Learning a glycosyltransferase surface, mutant by mutant

The target is a glycosyl transferase family 1 domain-containing protein from Bacteroidales, and the sequence shown may be only one domain of it. Enzymes of this kind move sugar units from activated donors onto acceptor molecules.

Target sequence: MATLIFDNTLSGHHLEYLNHIYKGAIQRTDEKFVFAVPRQEWNNVREKCEWPQADNIRWVMLDDYECQDVSKGSMLVRCFKLSRLVKRVALNENVSKIKLISLAGVIPFLPLMLPSEVKLSGIIYKIYLRAPKKGFRGLIDKFRYTIMARSRLMDKVFILNDPRSAERLNKIYDSRRFISLADPVPQPDMNEVRNLRPILNIPSSATVFLHFGSMDKRKGTLEILRALNVMPKQEHFNRYFIFAGRVGDNLKDQFYSLAKDAESKGAHIIIRDEFCSYELLHSLCHTSDVILIPYLLTDLSSGALGYAALHHKPVIGPASGLIGELINDNNLGLTLSCINQEMLAKSFSVDIPYEESMYAEKNSIYLFTKTILDS

The binder is a 72-residue minibinder, a small protein made mostly of short helices.

Starting binder sequence: MNLITEEEKEYLRNNPKPGSVFKVIYKMYKRRFGDPFSEFDEFFDSDYDDEFKEEFGDDPDDEFIDDFIDEF

Here is the predicted structure of the unmutated complex.
């Protein structure tokens, strides 16, 4: 009997994760997999991902109207509709296991809808322990997690890159089902990773700070720029700041205004306001000395930590939340007790000790796919 | 174990309970899976008319659905 891999979106890290899982699944020639994905999004991405044909893989296309319908209505209505869609595919394909790229959207309905012999697993990205609610909303969270921890249909609940919370959830619910899941970083061909300082006109003696990825208010992008605006002119000497990634539409006006003002005060700012390929990101990390992740939202994992660790570059980030725990537990760099312009400005002159860590090895694509597919 | 603290219980007793949908879901879970849910009895296993109300309009917080996208 087959294992169903299901996702109703193929954007962002969903596509990356699905691609990793697919590449692992084709290697397991004694196992059968059904991949269920949106038809429209699959047509848009399949040539980019180079998914070879394999005898053990079956693709199921989710109809466009179905995918649109499951995103309409209240939260409970959406949860029911998505659960009904997953159930129908699982029964039509006669699967014994279901692995959801996003599990939360089907709890509490899907476990009530499945035959008792079907096992359900999936990924949780945001857990209630890091953002607890009061009152009935909090009670619903605890009920939903009891379902995941205790229902016989449930197999594994993969908590993205949060070993402390997985351990805590297992203790709270007297369970072994919560598993911390690697947050994988794409591995480059290291022979193609380049020092970009000559191309970017950065002196070889300069200290280079990198902030990368899709830029929005939660990542502290504006706080970096505000820090550059309060630094004395002499402190800008020989320090270069690279901002690489698409600047969010809501951020653009403030971003460029603050950057222009900081440059007038002596800051050296390089802006790559575009989608950055894996190769470019790896070259930027190699080129840089320090990776800036001064995130304001700290209760989620970040792929930037894996990039920094892979290139042996220290980070500057928050002391709080999951991000702070990951930095401190793995000796990845400097944490700040508060993310603001004054603390950031001070941090740029700190000699940050780098220590060898196993973080990149613990967050490999191999471990990500093995953890999901072995269950 | 005490998943629901005494402070939480006191708060819940003093604040409106949810509508019938979660009470129905709760009954289905108890019937199918048994004892692991008994700690929720006080708050989900009560008598009331079976009506579906819009007590859960759009949830502004989206806690039921992980739709976070972290793109580079």
């Amino acid at each position: 009997m087959a294992t169903l891999i299901f996702d109703n979106t193929l954007s962002g890290h969903h596509l990356e994760y699905l691609n990793h899982i697919y590449k692992g699944a084709i290697q397991r020639t004694d196992e059968k997999f059904v991949f269920a994905v949106p038809r429209q999004e699959w047509n848009n991405v399949r040539e980019k991902c180079e998914w070879p044909q394999a005898d053990n893989i079956r693709w199921v296309m989710l109809d466009d109207y179905e995918c649109q319908d499951v995103s309409k209505g209240s939260m409970l209505v959406r949860c029911f509709k998505l659960s009904r869609l997953v159930k129908r595919v699982a029964l039509n394909e006669n699967v014994s296991k279901i692995k959801l790229i996003s599990l939360a959207g089907v709890i509490p309905f899907l476990p009530l809808m499945l035959p008792s012999e079907v096992k359900l697993s999936g990924i949780i990205y945001k857990i209630y322990l890091r953002a607890p609610k009061k009152g009935f909303r909090g009670l619903i969270d605890k009920f939903r997690y009891t379902i995941m921890a205790r229902s016989r249909l449930m197999d594994k609940v993969f908590i993205l890159n949060d070993p402390r919370s997985a351990e805590r959830l297992n203790k709270i619910y007297d369970s072994r089902r919560f598993i911390s899941l690697a947050d994988p970083v794409p591995q480059p061909d290291m022979n193609e990773v380049r020092n970009l300082r000559p191309i970017l006109n950065i002196p070889s003696s300069a200290t280079v700070f990198l902030h990368f990825g899709s830029m929005d208010k939660r990542k502290g992008t504006l706080e970096i720029l505000r820090a550059l605006n309060v630094m004395p002119k002499q402190e800008h000497f020989n320090r270069y700041f690279i901002f690489a990634g698409r600047v969010g539409d809501n951020l653009k006006d403030q971003f460029y205004s603050l950057a222009k003002d900081a440059e007038s005060k002596g800051a050296h700012i390089i802006i790559r306001d575009e989608f950055c390929s894996y190769e470019l990101l790896h070259s930027l990390c190699h080129t840089s000395d320090v990776i800036l992740i001064p995130y304001l939202l700290t209760d989620l994992s970040s792929g930037a930590l894996g990039y920094a660790a892979l290139h042996h570059k220290p980070v500057i980030g928050p002391a709080s939340g999951l991000i702070g725990e990951l930095i401190n537990d793995n000796n990845l760099g400097l944490t700040l007790s508060c993310i603001n312009q004054e603390m950031l400005a001070k941090s740029f002159s700190v000699d940050i000790p780098y220590e060898e860590s196993m973080y990149a090895e613990k967050n490999s694509i191999y471990l990500f796919t093995k953890t999901i597919l072995d269950s | 174990m005490n998943l629901i603290t005494e402070e939480e219980k006191e708060y819940l007793r003093n604040n409106p309970k949810p509508g019938s949908v979660f009470k129905v879901i709760y009954k289905m879970y108890k019937r199918r899976f048994g004892d692991p849910f008994s700690e929720f009895d006080e708050f989900f296993d009560s008598d009331y008319d079976d009506e579906f109300k819009e007590e859960f309009g759009d949830d502004p917080d989206d806690e039921f659905i992980d739709d976070f996208i972290d793109e580079f």

The site on the target is built mainly from three helical stretches: Met75 to Lys87, Pro111 to Met113, and Phe136 to Arg150. Nearby loops add Ser74, Pro108, Phe109 and Leu114, along with Ser116 and Ser151 to Leu153. Much of this surface is greasy, with Leu76, Phe80, Leu112, Phe136, Leu139, Ile140 and Phe143 exposed to a partner. Around them sit positive charges: Arg84, Lys87, Arg137, Lys142 and Arg150.

In the starting binder, helix 2 lies against Leu76, Pro108, Leu112 and Phe143 of the target, while helix 3 covers Leu139, Phe143 and Ile147. No binder here has been made or tested; structures and binding effects alike are computed. Each mutant below is compared with the working design, which at first is the starting binder.

1. Could you be kind and say whether, after p.Tyr26His, the binder attaches to the target better than before? No, it is predicted to attach far less well, so the working design stays as it is. Residue 26 is in binder helix 2, where Tyr26 packs against the target's Phe143. With His26, the prediction no longer settles on a reliable placement of the binder. Histidine is smaller and more polar than tyrosine, which may weaken its hold on a greasy phenylalanine.

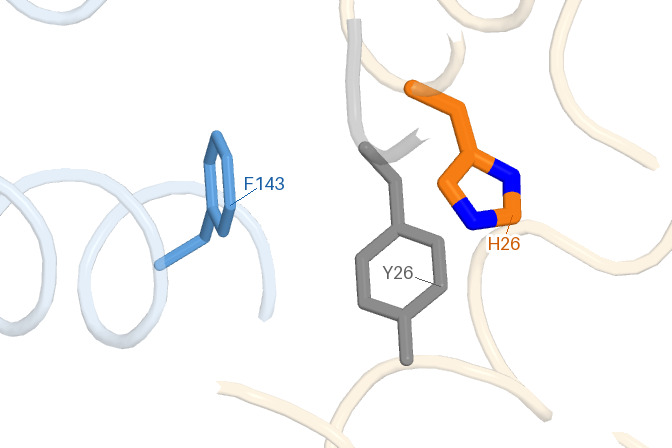
Close-up of p.Tyr26His, with the old side chain in gray, the new one in orange and the target's Phe143 in blue. Throughout, dashed lines are the polar contacts of just the one model drawn; only those that persist from model to model count as bonds in the text.

2. Is the p.Phe72Trp variant worth synthesizing if the goal is tighter predicted binding? Probably not; predicted binding looks unchanged, and the mutation is not kept. Phe72 is the binder's last residue, in a loop, and has no lasting contact with the target. Trp72 does find one, against the target's Tyr125. A single new aromatic contact at the chain's end seems to add little.

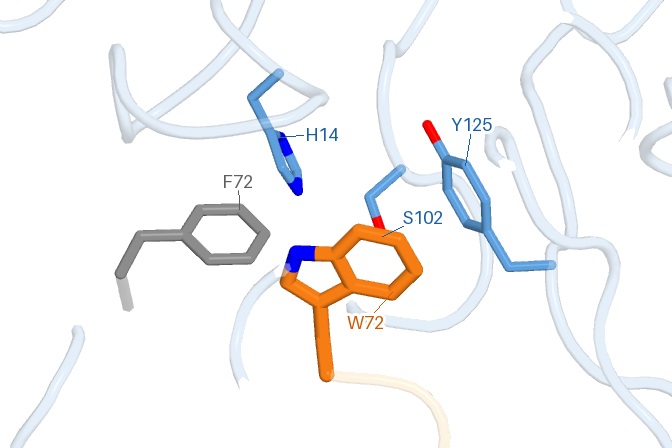
Close-up of p.Phe72Trp, with the old binder laid onto the new pose and the target's His14, Ser102 and Tyr125 drawn.

3. Is p.Phe64Ile harmful or helpful to the complex with the target? Neither; it is predicted to be roughly neutral, and the working design keeps Phe64. This residue is in binder helix 5, where it packs on the target's Ile140 and Arg144. In the mutant the pose shifts, and Ile64 lies against Val77 and Phe80 instead. The backbone of the binder's Pro36 also gains a hydrogen bond to the target's Arg150. Isoleucine is still greasy, so one nonpolar contact may simply stand in for another.

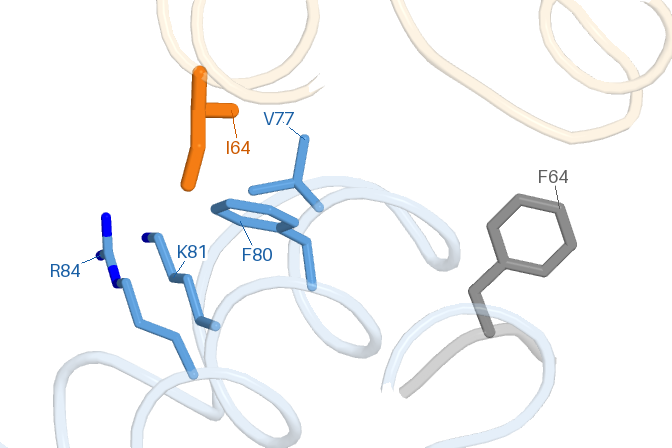
Close-up of p.Phe64Ile, with the old binder laid onto the new pose and the target's Val77, Phe80, Lys81 and Arg84 drawn.

4. Could you be kind and say whether, after p.Leu12Asp and p.Phe68Asn together, the binder attaches to the target better than before? No, it is predicted to attach far less well, and neither mutation is carried forward. Leu12, in helix 1, packs on the target's Gly135, Phe136 and Leu139; Phe68, in helix 5, has no steady contact there. The double mutant has no dependable predicted placement. A charged aspartate suits such greasy neighbors poorly, which may be part of the reason, but the two mutations are not separated.

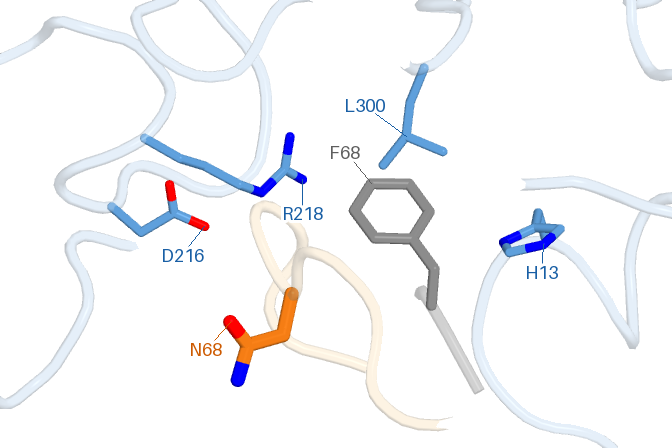
Close-up of p.Phe68Asn, with the variant laid onto the earlier design's pose and the target's His13, Asp216, Arg218 and Leu300 drawn.

5. Is the variant with p.Tyr26Trp and p.Phe40Asp worth synthesizing if the goal is tighter predicted binding? No, it is predicted to bind worse, and the working design is unchanged. In helix 2, Trp26 keeps the contact with the target's Phe143. In helix 3, Phe40 packs on Leu139, Lys142, Phe143 and Thr146, and Asp40 holds none of them. The pose also shifts, moving several helix 1 and helix 2 contacts. The small, charged aspartate cannot replace the aromatic packing, a likely contributor, though the pair is tested only together.

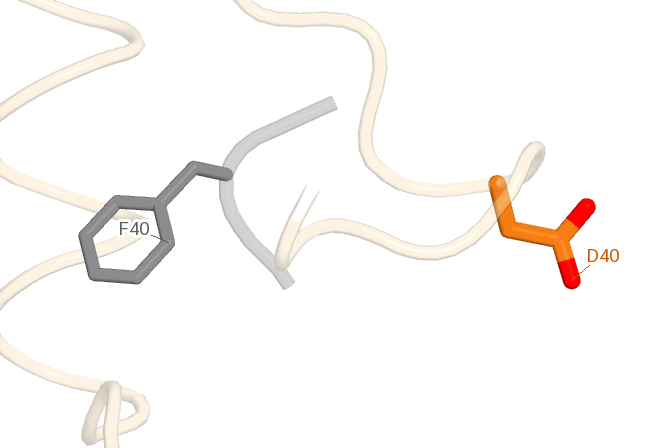
Close-up of p.Phe40Asp, with the old binder laid onto the new pose and no target residue close enough to be drawn.

6. Is the pair p.Arg32Gly and p.Phe72Asn harmful or helpful to the complex with the target? Harmful, and by a wide margin in the prediction, so both are dropped. Arg32, in helix 2, uses its side chain to hydrogen-bond the target's backbone at Pro111, Leu112 and Leu114. Phe72 has no steady contact to lose. The mutant's placement on the target cannot be predicted with confidence. Glycine has no side chain with which to make those hydrogen bonds, a plausible cause, but this pair alone cannot prove it.

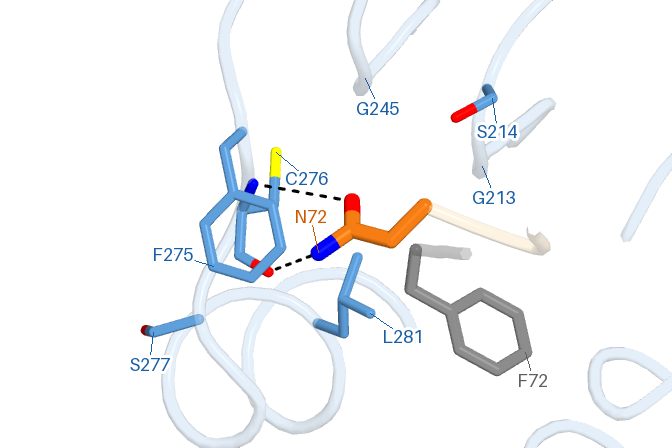
Close-up of p.Phe72Asn, with the target's Gly213, Ser214, Gly245, Phe275, Cys276, Ser277 and Leu281 drawn.

7. Could you be kind and say whether, after p.Arg32Phe, the binder attaches to the target better than before? No, it is predicted to attach less well, and Arg32 stays in the working design. Here the position is changed alone. The side-chain hydrogen bonds to the target's backbone at Pro111, Leu112 and Leu114 disappear, and Phe32 packs on Leu112 instead. The pose shifts too: the binder's Phe22 loses Leu76 and Ile25 loses Phe109. Phenylalanine offers grease but no polar group, so it probably cannot make up for the lost hydrogen bonds.

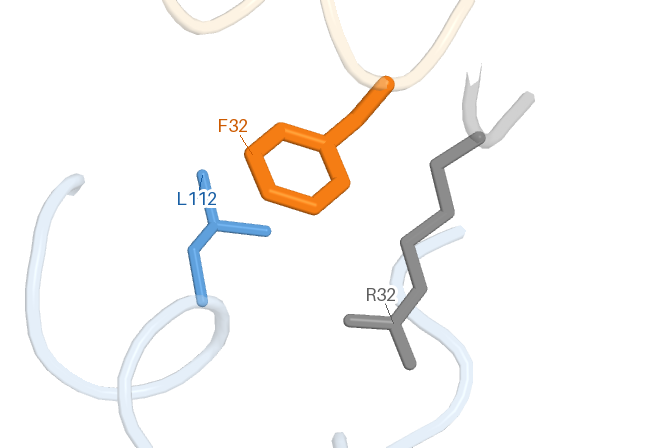
Close-up of p.Arg32Phe, with the old binder laid onto the new pose and the target's Leu112 drawn.

8. Is the variant with p.Gly19Ser and p.Met28Ala worth synthesizing if the goal is tighter predicted binding? Yes, likely worth it: predicted binding is far better, and both mutations enter the working design. Both sit in helix 2. Residue 19 has no steady target contact before or after, while Met28's packing on the target's Leu112 fades to a light touch with Ala28. As the pose shifts, the binder's Leu3 reaches Leu112, Val21 reaches Phe109, and Glu39 forms a salt bridge with Lys142. Leu3 and Ile4 give up older contacts. Alanine's smaller size may permit the shift, but the contacts do not fully explain so large a gain or divide it between the two.

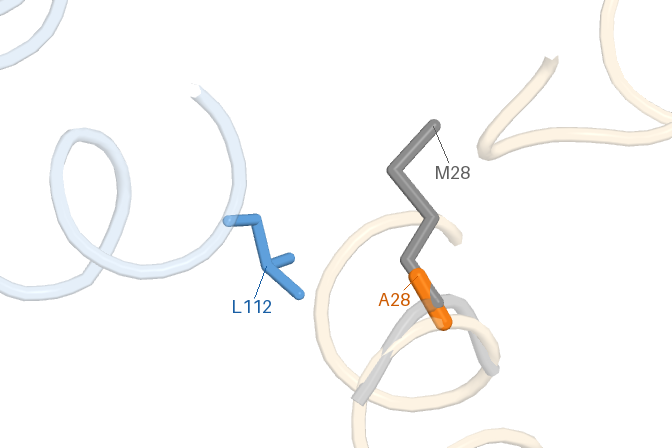
Close-up of p.Met28Ala, with the target's Leu112 drawn.

9. Is the pair p.Phe56Ser and p.Asp61Ala harmful or helpful to the complex with the target? Harmful, with far weaker binding predicted, so the working design keeps Phe56 and Asp61. In the working design's new pose, Phe56 of helix 4 packs on the target's Met75, Phe136, Arg137 and Ile140; Ser56 keeps no steady contact. Asp61, in a loop, only grazes Val77, and Ala61 loses even that. The binder's Glu39 also loses its salt bridge with Lys142. Serine is small and polar, a poor match for greasy neighbors, so Phe56 is the likelier source of the loss, though not an isolated one.

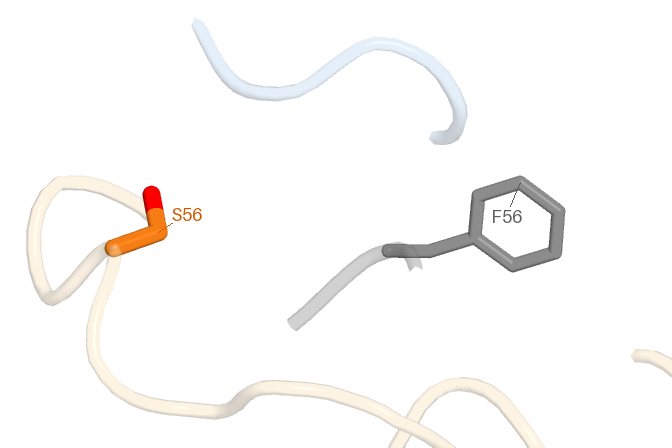
Close-up of p.Phe56Ser, with the old binder laid onto the new pose and no target residue close enough to be drawn.

10. Could you be kind and say whether, after p.Arg32Lys and p.Glu51Asp, the binder attaches to the target better than before? No, about as before, according to the prediction, and neither is adopted. In this working design Arg32 makes only light contact with the target's Leu112, Ser116 and Leu153, and Lys32 still brushes Leu112 and Leu153. In helix 4, Asp51 packs on Phe136 just as Glu51 does. Each mutation preserves the charge, which fits the lack of change.

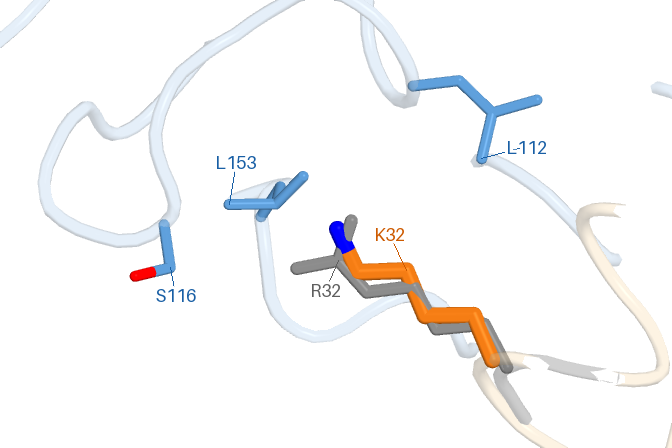
Close-up of p.Arg32Lys, with the target's Leu112, Ser116 and Leu153 drawn.

11. Is the variant with p.Glu55Phe and p.Glu71Lys worth synthesizing if the goal is tighter predicted binding? Probably not; predicted binding looks unchanged, and both glutamates stay. In helix 4, Phe55 gives up a salt bridge with the target's Arg137 but adds packing on Met75 to that on Phe136 and Arg137. In helix 5, Lys71 keeps Phe80 and Arg84 but loses Met113 and the salt bridge with Lys87, whose positive charge it shares. Added aromatic packing may offset lost charge pairing, though the separate effects are unknown.

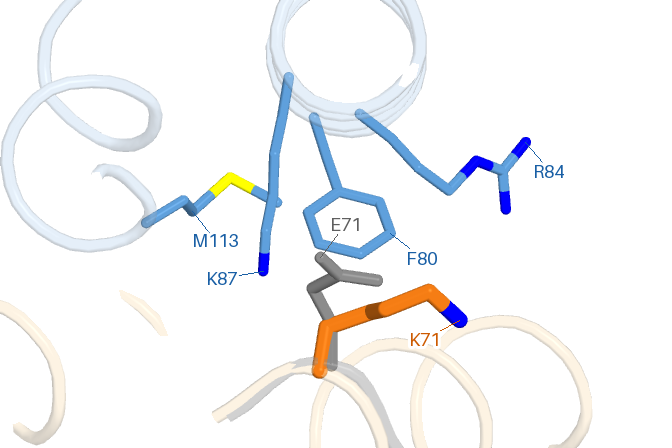
Close-up of p.Glu71Lys, with the target's Phe80, Arg84, Lys87 and Met113 drawn.

12. Is p.Tyr26His, now made in the working design with Ser19 and Ala28, harmful or helpful to the complex with the target? Helpful: binding is predicted to be better, and His26 joins the working design. His26 packs on the target's Phe143, as Tyr26 does. Elsewhere, the binder's Phe22 trades Phe143 for Pro108, Phe52 gains Ile140, and Glu54 forms a salt bridge with Arg137, while Glu39 loses its own with Lys142. Histidine is smaller but still aromatic, so it may fit this pose where it fails in the starting one. The contacts do not settle why.

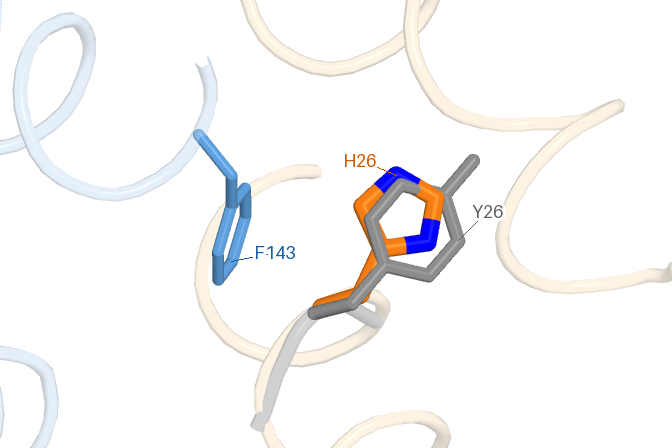
Close-up of p.Tyr26His in the later design, with the target's Phe143 drawn.

13. Could you be kind and say whether, after p.Glu54Leu, the binder attaches to the target better than before? No, about as before in the prediction, so Glu54 remains. Leu54, in helix 4, loses the salt bridge and barely meets the target's Arg137. The backbone of the binder's Phe56 also loses its hydrogen bond to Ser74. The neighboring Glu55 also pairs with Arg137, which may make the charge at 54 dispensable.

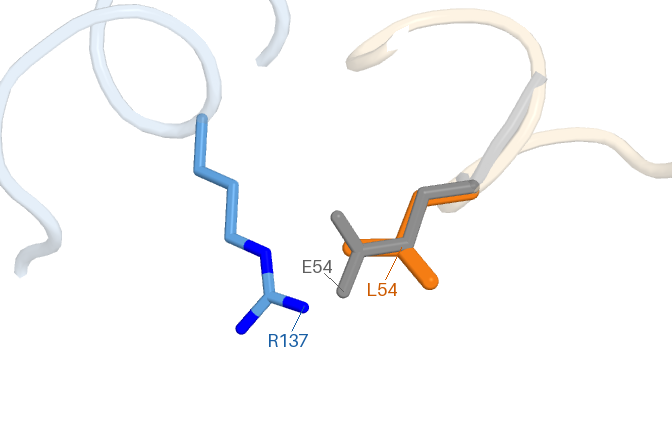
Close-up of p.Glu54Leu, with the target's Arg137 drawn.

The best design overall is therefore the one carrying p.Gly19Ser, p.Met28Ala and p.Tyr26His, predicted to bind far better than the starting binder.

Final binder sequence: MNLITEEEKEYLRNNPKPSSVFKVIHKAYKRRFGDPFSEFDEFFDSDYDDEFKEEFGDDPDDEFIDDFIDEF

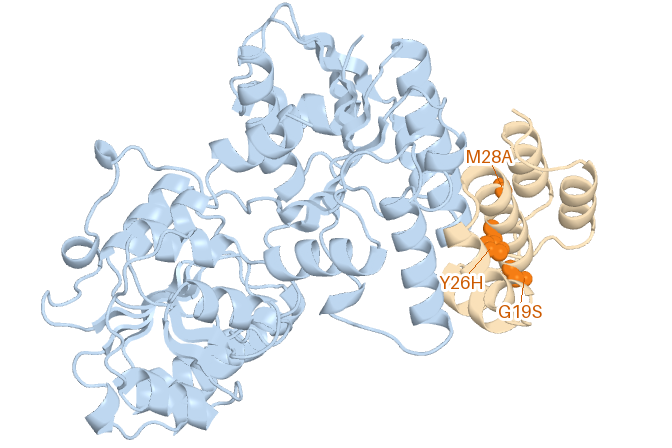
The whole final complex, with the target in pale blue, the binder in pale orange and the side chains that differ from the start shown as orange spheres.

What does this target want from a binder? The predictions favor a broad greasy face with charges at its edges. On helices 2 and 3, Phe22, Ile25, Tyr29, Phe37 and Phe40 cover the target's Leu76, Pro108, Leu112 and Phe143. On helices 4 and 5, Phe52, Phe56, Phe64 and Phe68 meet Phe136, Ile140 and Phe80. Large nonpolar side chains suit these places; polar or charged replacements at 40 and 56 appear in mutants with weaker predicted binding, always beside a second mutation.

Position 32 favors a side chain that can hydrogen-bond the target's backbone near Leu112. Phenylalanine alone is predicted to do worse there, while lysine, tried with a second mutation in the later pose, makes no predicted difference. Position 26 favors an aromatic that packs on Phe143, but whether histidine helps depends on the rest of the design. A small residue at 28 belongs to the most improved pair.

Acids at 54, 55, 67 and 71 match the target's Arg137, Arg84 and Lys87, yet changes at 54, and at 55 and 71 together, cost little in the predictions, so no single salt bridge tested looks decisive. The predictions advise against breaking up the greasy face or removing the hydrogen-bonding group at 32, and they favor retesting a rejected mutation once the pose has changed.